The starting design was a 67-residue minibinder that laid its first helix and third strand against deoxycytidylate deaminase from Clupeocephala.

Target sequence: MASPSGSSADGSGKAQEAPQTSEKAREVLADDYYFMGIAGLAAKKSKDPMTQVGACIVNQEKKIVGVGYNGMPRDSKNLPWSRNAEKEEAERKYLYVCHAELNAIMNKNSADLKGCTMYVTLFPCNECAKLILQAGIKEVVYFSEKNDTPASTAASKKMLEDAAVPLRKFEPKEAIVIDFSKLQHHSAK

Starting binder: GSYMTFGEMLAQMAADLVSYFYPDENLRVEAEEEEDEDGNTVYTFRFYNEDDELIDEITFSDKDFRQ

The two are predicted to dock like this:
């Protein structure tokens, strides 16, 4: 039995564990933790005063190909963030706000999103479910669900199920042990 | 067993996110950790360009991974 060993022997002799690459981070945690974490960080960039949502689209090679968070359309200035249900709808944010899923899809840095997985911090509404399907996304992983629009939620579930797109809740199982002492640590004064 | 700390992974996630939005920038990250009133750890990541201008800032709590 022959094992070709093409090693160039290196005389340095000592290996230190080097834990600090994104590939090693993914190897230590499940991919779901990592990519939902990126969606969660993206959500923190949202200026919505009430609901911050983030989305991260990952291809089959585990590369990030789209990231988004909810926000007003690009270059808009004075659109309202209010959810107030007045007689006229024109002053309510949901007429104007772009959802995280829309922004992640529109911000893609790949030619298409076929076969990708979307990680999103909030269950997609019915309009975003349409976009997810038309983009060719094959799986949706969500963190939380708000039941303030049950008809929209039911429609999203129906559309995704009819298209055989898995819709899976991310369930973090354990507290993560934290040791921040290894990172660069500066008081901001 | 062996593990990466949450802070180390969160810093890498923040770097990947910022690199997605600023792919042509060479950014330096500074991290800050503090505890909130409920005992949760809150992380702040600040990203600076080569001129030491603050380009982006992300604050994240370890409670954001729990339901």

The binder's helix ran along a largely nonpolar surface, from target Y34, I38 and L41 on a helix to G66 and V67 on a strand. Beside it, binder I58 and F60 covered target L41, while binder D56 and D64 formed salt bridges with target K45 and K44, respectively. Nothing here was measured: the structures were predicted, and every binding outcome was inferred from them.

## Trial 1: D56N

D56N, in the binder's third strand, was expected to hurt badly. The aspartate had paired with target K45, and with asparagine the binder could not be placed reliably. Asparagine has nearly the same shape but no charge, which suggested that the attraction to lysine mattered. The starting design remained the running best.

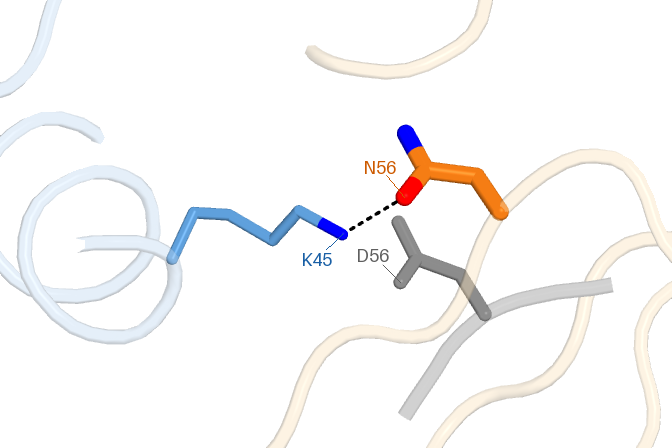
D56N beside target K45, with the old side chain in gray, the new one in orange and the target residue in blue. These views use one predicted model apiece and draw its polar contacts as dashes; the text goes by what most predictions agree on, which may be fewer bonds.

## Trial 2: D56T

At the same position, D56T was expected to hurt and was set aside. Again the model settled on no dependable arrangement. Threonine generally suits a strand, but its neutral hydroxyl cannot form a salt bridge with target K45, so both substitutions pointed to a need for the charge.

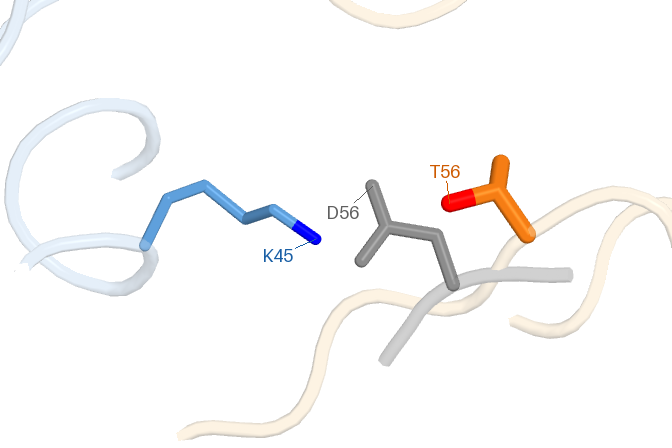
D56T with target K45.

## Trial 3: Y20F

Y20F, in the binder's helix, was expected to help and became the running best. Tyrosine had rested on target G66 and V67 and hydrogen-bonded to the backbone of V67 and N107. In a shifted pose, phenylalanine lay against target I64, V65, G66, V67, N107 and N109, although binder F21 lost contact with target K45. Broader packing apparently outweighed the hydroxyl's hydrogen bonds.

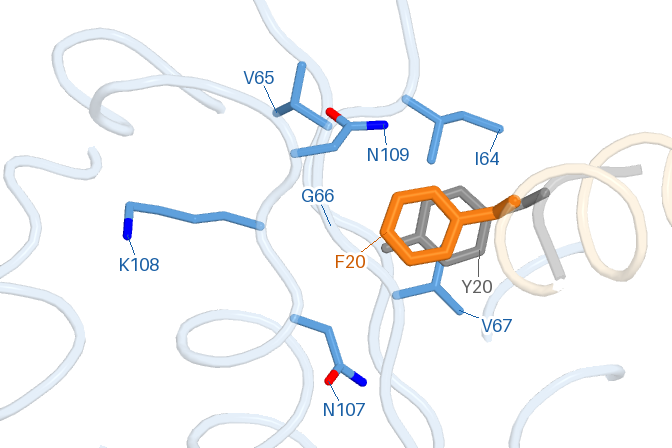
Y20F among target I64 to V67 and N107 to N109.

## Trial 4: D16I

The helix mutation D16I was predicted to hurt severely and was dropped. Aspartate had both touched and hydrogen-bonded to target Y34. Isoleucine met target Y34 and I38 but could not supply that bond, and binder F20 slipped away from target N107. Extra nonpolar contact seemed a poor exchange for the carboxylate.

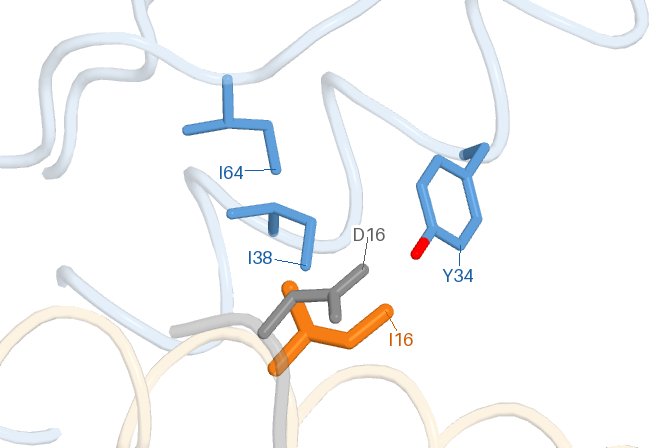
D16I near target Y34, I38 and I64.

## Trial 5: F21Q

F21Q was expected to do considerable harm, so phenylalanine stayed. Its ring had projected from the binder's helix onto target V67. Glutamine hydrogen-bonded to target K45 instead, and as the pose moved, binder F20 lost target N107. The new polar link probably could not repay the loss of hydrophobic cover over the valine.

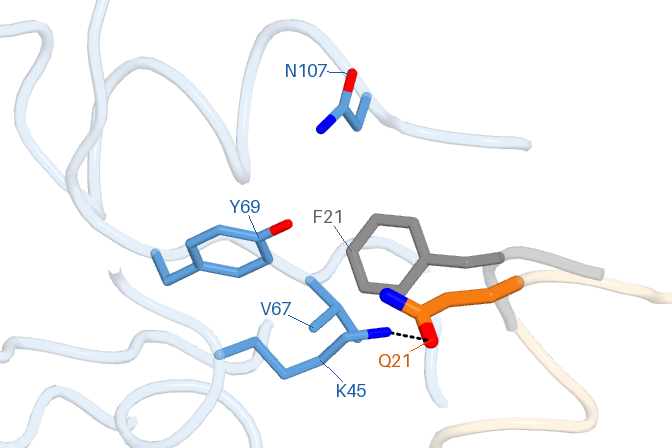
F21Q with target K45, V67, Y69 and N107.

## Trial 6: A14D

Placing aspartate in the helix through A14D was expected to hurt greatly, and it was not kept. Alanine had only grazed target L41, and the variant yielded no trustworthy complex. A larger, charged group beside leucine would plausibly be costly to strip of water, though there were no reliable new contacts to confirm this.

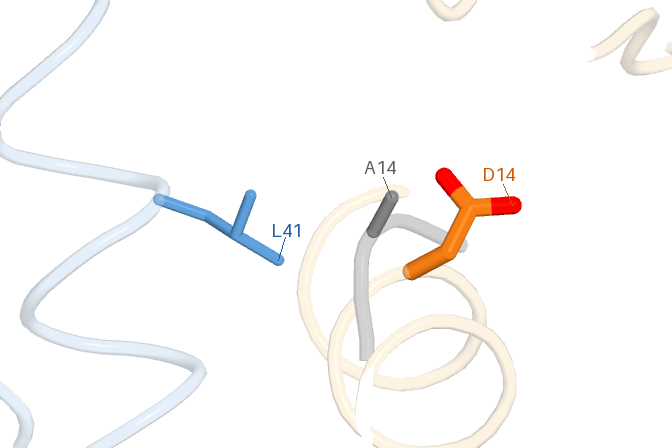
A14D near target L41, with the variant laid onto the earlier design's pose.

## Trial 7: D64E

D64E, in a binder loop, was expected to make little difference. Glutamate preserved the salt bridge with target K44 and also lay against that lysine, while binder L10 gained contact with target L41. The position appeared to accept either length of acidic side chain. The running best kept D64.

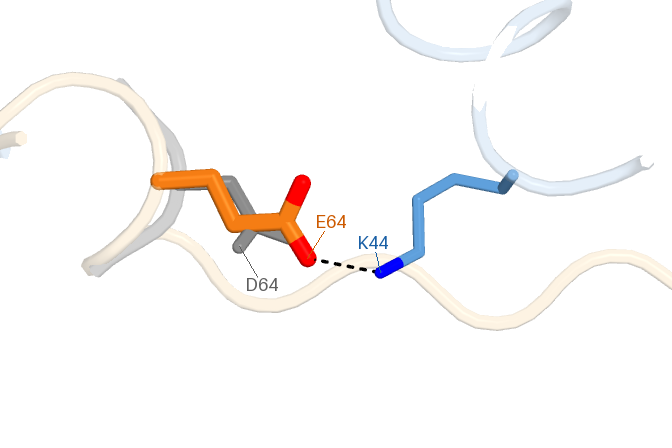
D64E beside target K44, with the old binder laid onto the new pose.

## Trial 8: T5S

Neither help nor harm was expected from T5S, which was not carried forward. The pose moved, but neither threonine nor serine at this loop position held a lasting contact with the target, so the missing methyl group probably had little to contribute.

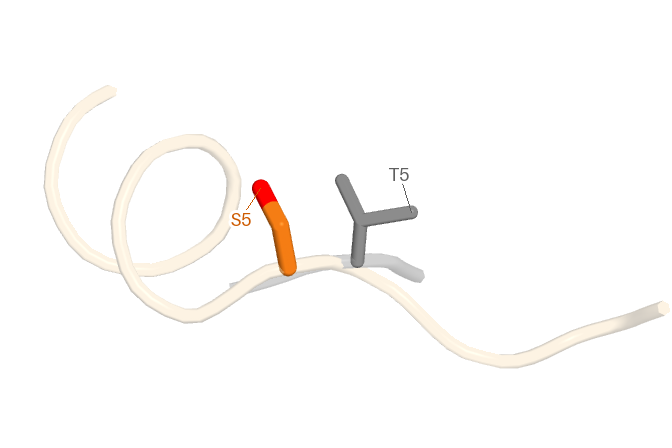
T5S, with the old binder laid onto the new pose and no target residue close enough to draw.

## Trial 9: E33Y

In the binder's first strand, E33Y left predicted binding about the same. Glutamate had no consistent partner, whereas tyrosine reached Q184 near the target's C terminus. That added contact brought no evident advantage, and the running best still carried Y20F alone.

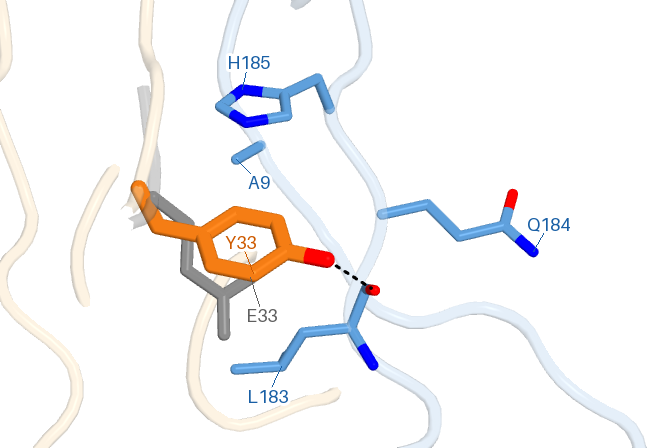
Binder E33Y near target A9, L183, Q184 and H185, with the old binder laid onto the new pose.

## Trial 10: V29L

V29L, on the same strand, was expected to help, and it joined Y20F in the running best. Valine had made no steady contact, but the longer leucine reached target H186. Packing against the histidine ring may have supplied the gain, although the binder also shifted, so the cause was uncertain.

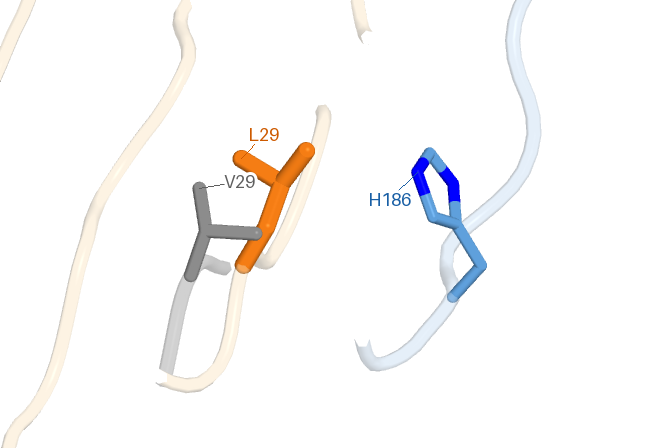
V29L beside target H186.

## Trial 11: D62S

The loop mutation D62S came out roughly neutral in the prediction and was left behind. Aspartate had leaned on target F180, while serine found no regular partner. A carboxylate is an indifferent match for a nonpolar ring, which may explain why that contact was dispensable.

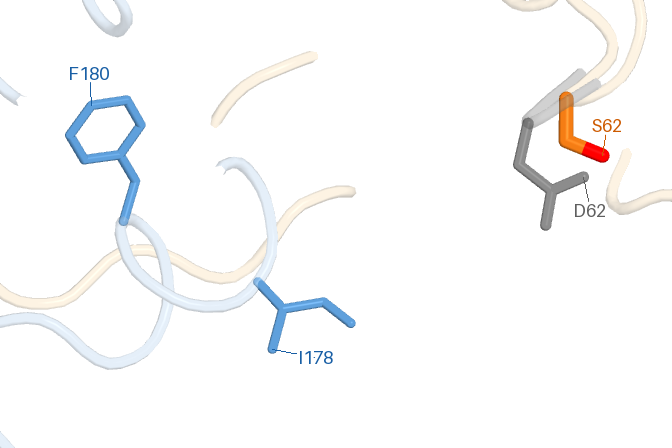
D62S near target I178 and F180.

## Trial 12: E33D

Shortening the binder's glutamate with E33D was expected to change little. In the running best it had brushed target S181, K182 and L183. Aspartate held none of these contacts, and binder M9 and M13 drew away from target Y33. With tyrosine also neutral, the position seemed tolerant, and glutamate was retained.

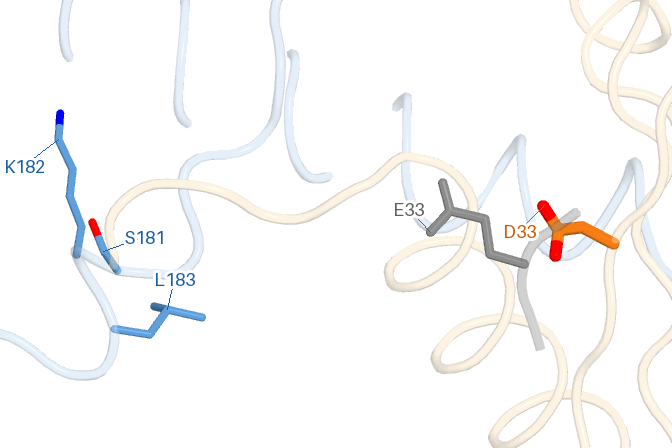
Binder E33D with target S181, K182 and L183.

## Trial 13: M13A

M13A, in the middle of the binder's helix, was expected to help and was added to the running best. Methionine had spread across target Y33, Y34, G37 and I38, whereas alanine touched only Y34 and I38. As the binder resettled, its F45 met target L41 and its I58 met target L41 and K44, while its Q12 lost packing and a backbone hydrogen bond with target Y34. Removing bulk from the helix may have let the strands fit more closely against the target.

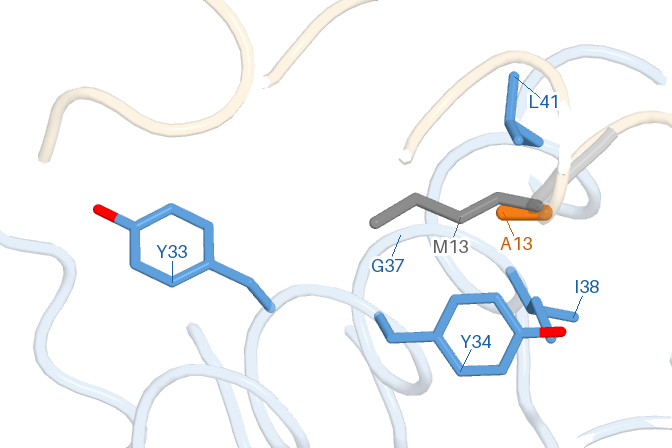
M13A facing target Y33, Y34, G37, I38 and L41.

## Trial 14: R66E

The charge reversal R66E, near the binder's C terminus, was expected to hurt and was not adopted. Both side chains only skimmed target F143, so local contacts did not explain the result. Elsewhere, binder F6, A11 and Q12 gained contacts, but binder Y3, F21 and F45 parted from target D179, Y69 and L41, respectively, perhaps an unfavorable trade.

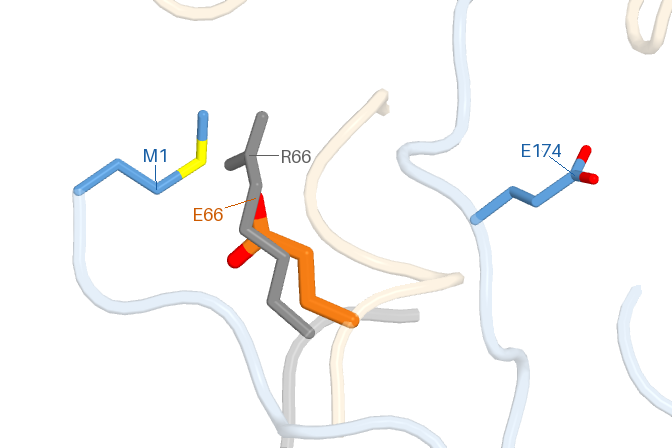
R66E with target M1 and E174.

## Trial 15: D16N

D16N was expected to hurt substantially, leaving the running best unchanged. Asparagine kept the hydrogen bond to target Y34 and added contact with target I64 in a shifted pose, so the contacts offered no clear cause. Taken with D16I, the result suggested that the carboxylate itself mattered, possibly as a stronger acceptor for the tyrosine hydroxyl.

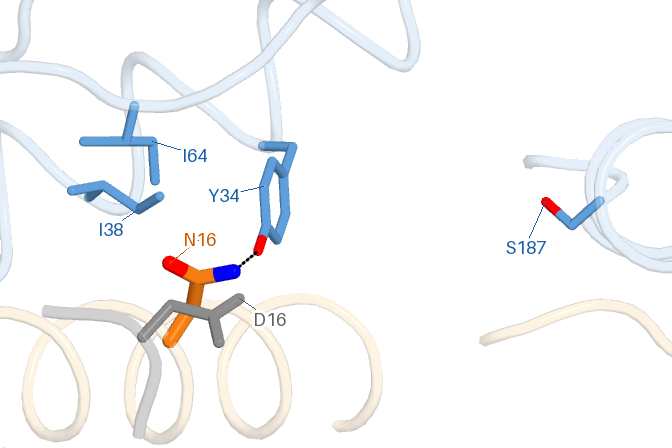
D16N near target Y34, I38, I64 and S187.

## Trial 16: M9F

Serious harm was expected from M9F, early in the binder's helix, and it was rejected. Methionine had fitted among target Y33, Y34 and F180, while phenylalanine kept only the tyrosines. Binder Q12 regained its contacts with target Y34, but binder Y3, F6 and I58 lost target D179, Y33 and K44, respectively. A rigid ring probably adapted less well to this aromatic cluster than a flexible chain.

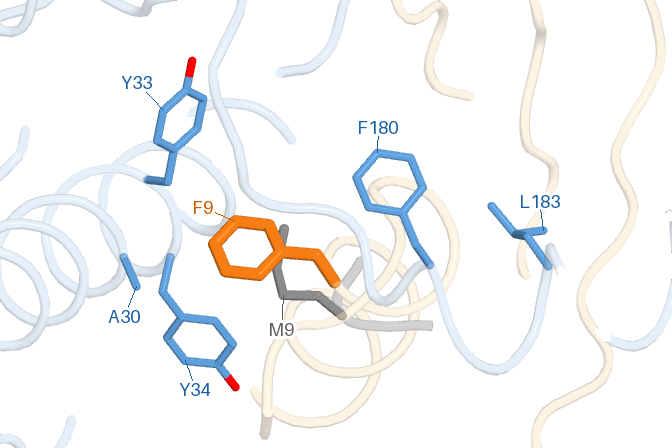
M9F among target A30, Y33, Y34, F180 and L183.

## The resulting design

The overall best carried M13A/Y20F/V29L. It was predicted to be a large improvement on the start, with a confidently modelled interface.

Final binder: GSYMTFGEMLAQAAADLVSFFYPDENLRLEAEEEEDEDGNTVYTFRFYNEDDELIDEITFSDKDFRQ

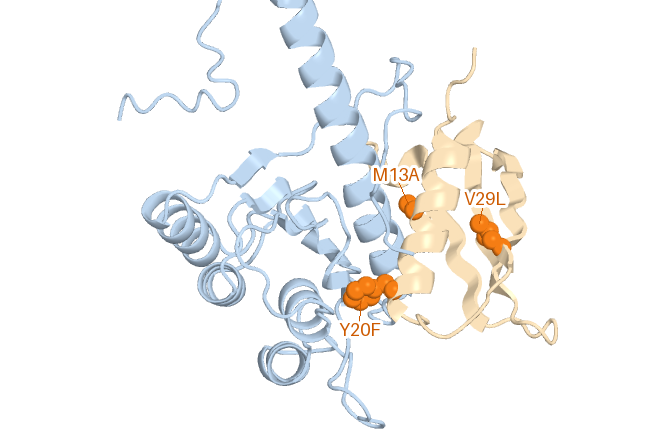
The whole final complex, with the target in pale blue, the binder in pale orange and the side chains changed by M13A/Y20F/V29L as orange spheres.

## What the target asks of a binder

The predictions favored a nonpolar helical face with carefully matched side chains: flexible methionine at binder position 9 among target Y33, Y34 and F180, small alanine at 13 against target Y34 and I38, and phenylalanines at 20 and 21 over the target strand around V67. Leucine was preferred to valine at 29, near target H186. Binder L10, L17, F45, I58 and F60 surrounded target L41, although no trial varied them.

Around this core, the predictions favored acids: aspartate at binder position 16 for target Y34, aspartate at 56 for target K45, and either aspartate or glutamate at 64 for target K44. Binder positions 5, 33 and 62 tolerated the substitutions tried. The changes to avoid in the binder were neutral replacements at 16 or 56, an acid at 14 or 66, a polar residue in place of the ring at 21, and a rigid ring at 9.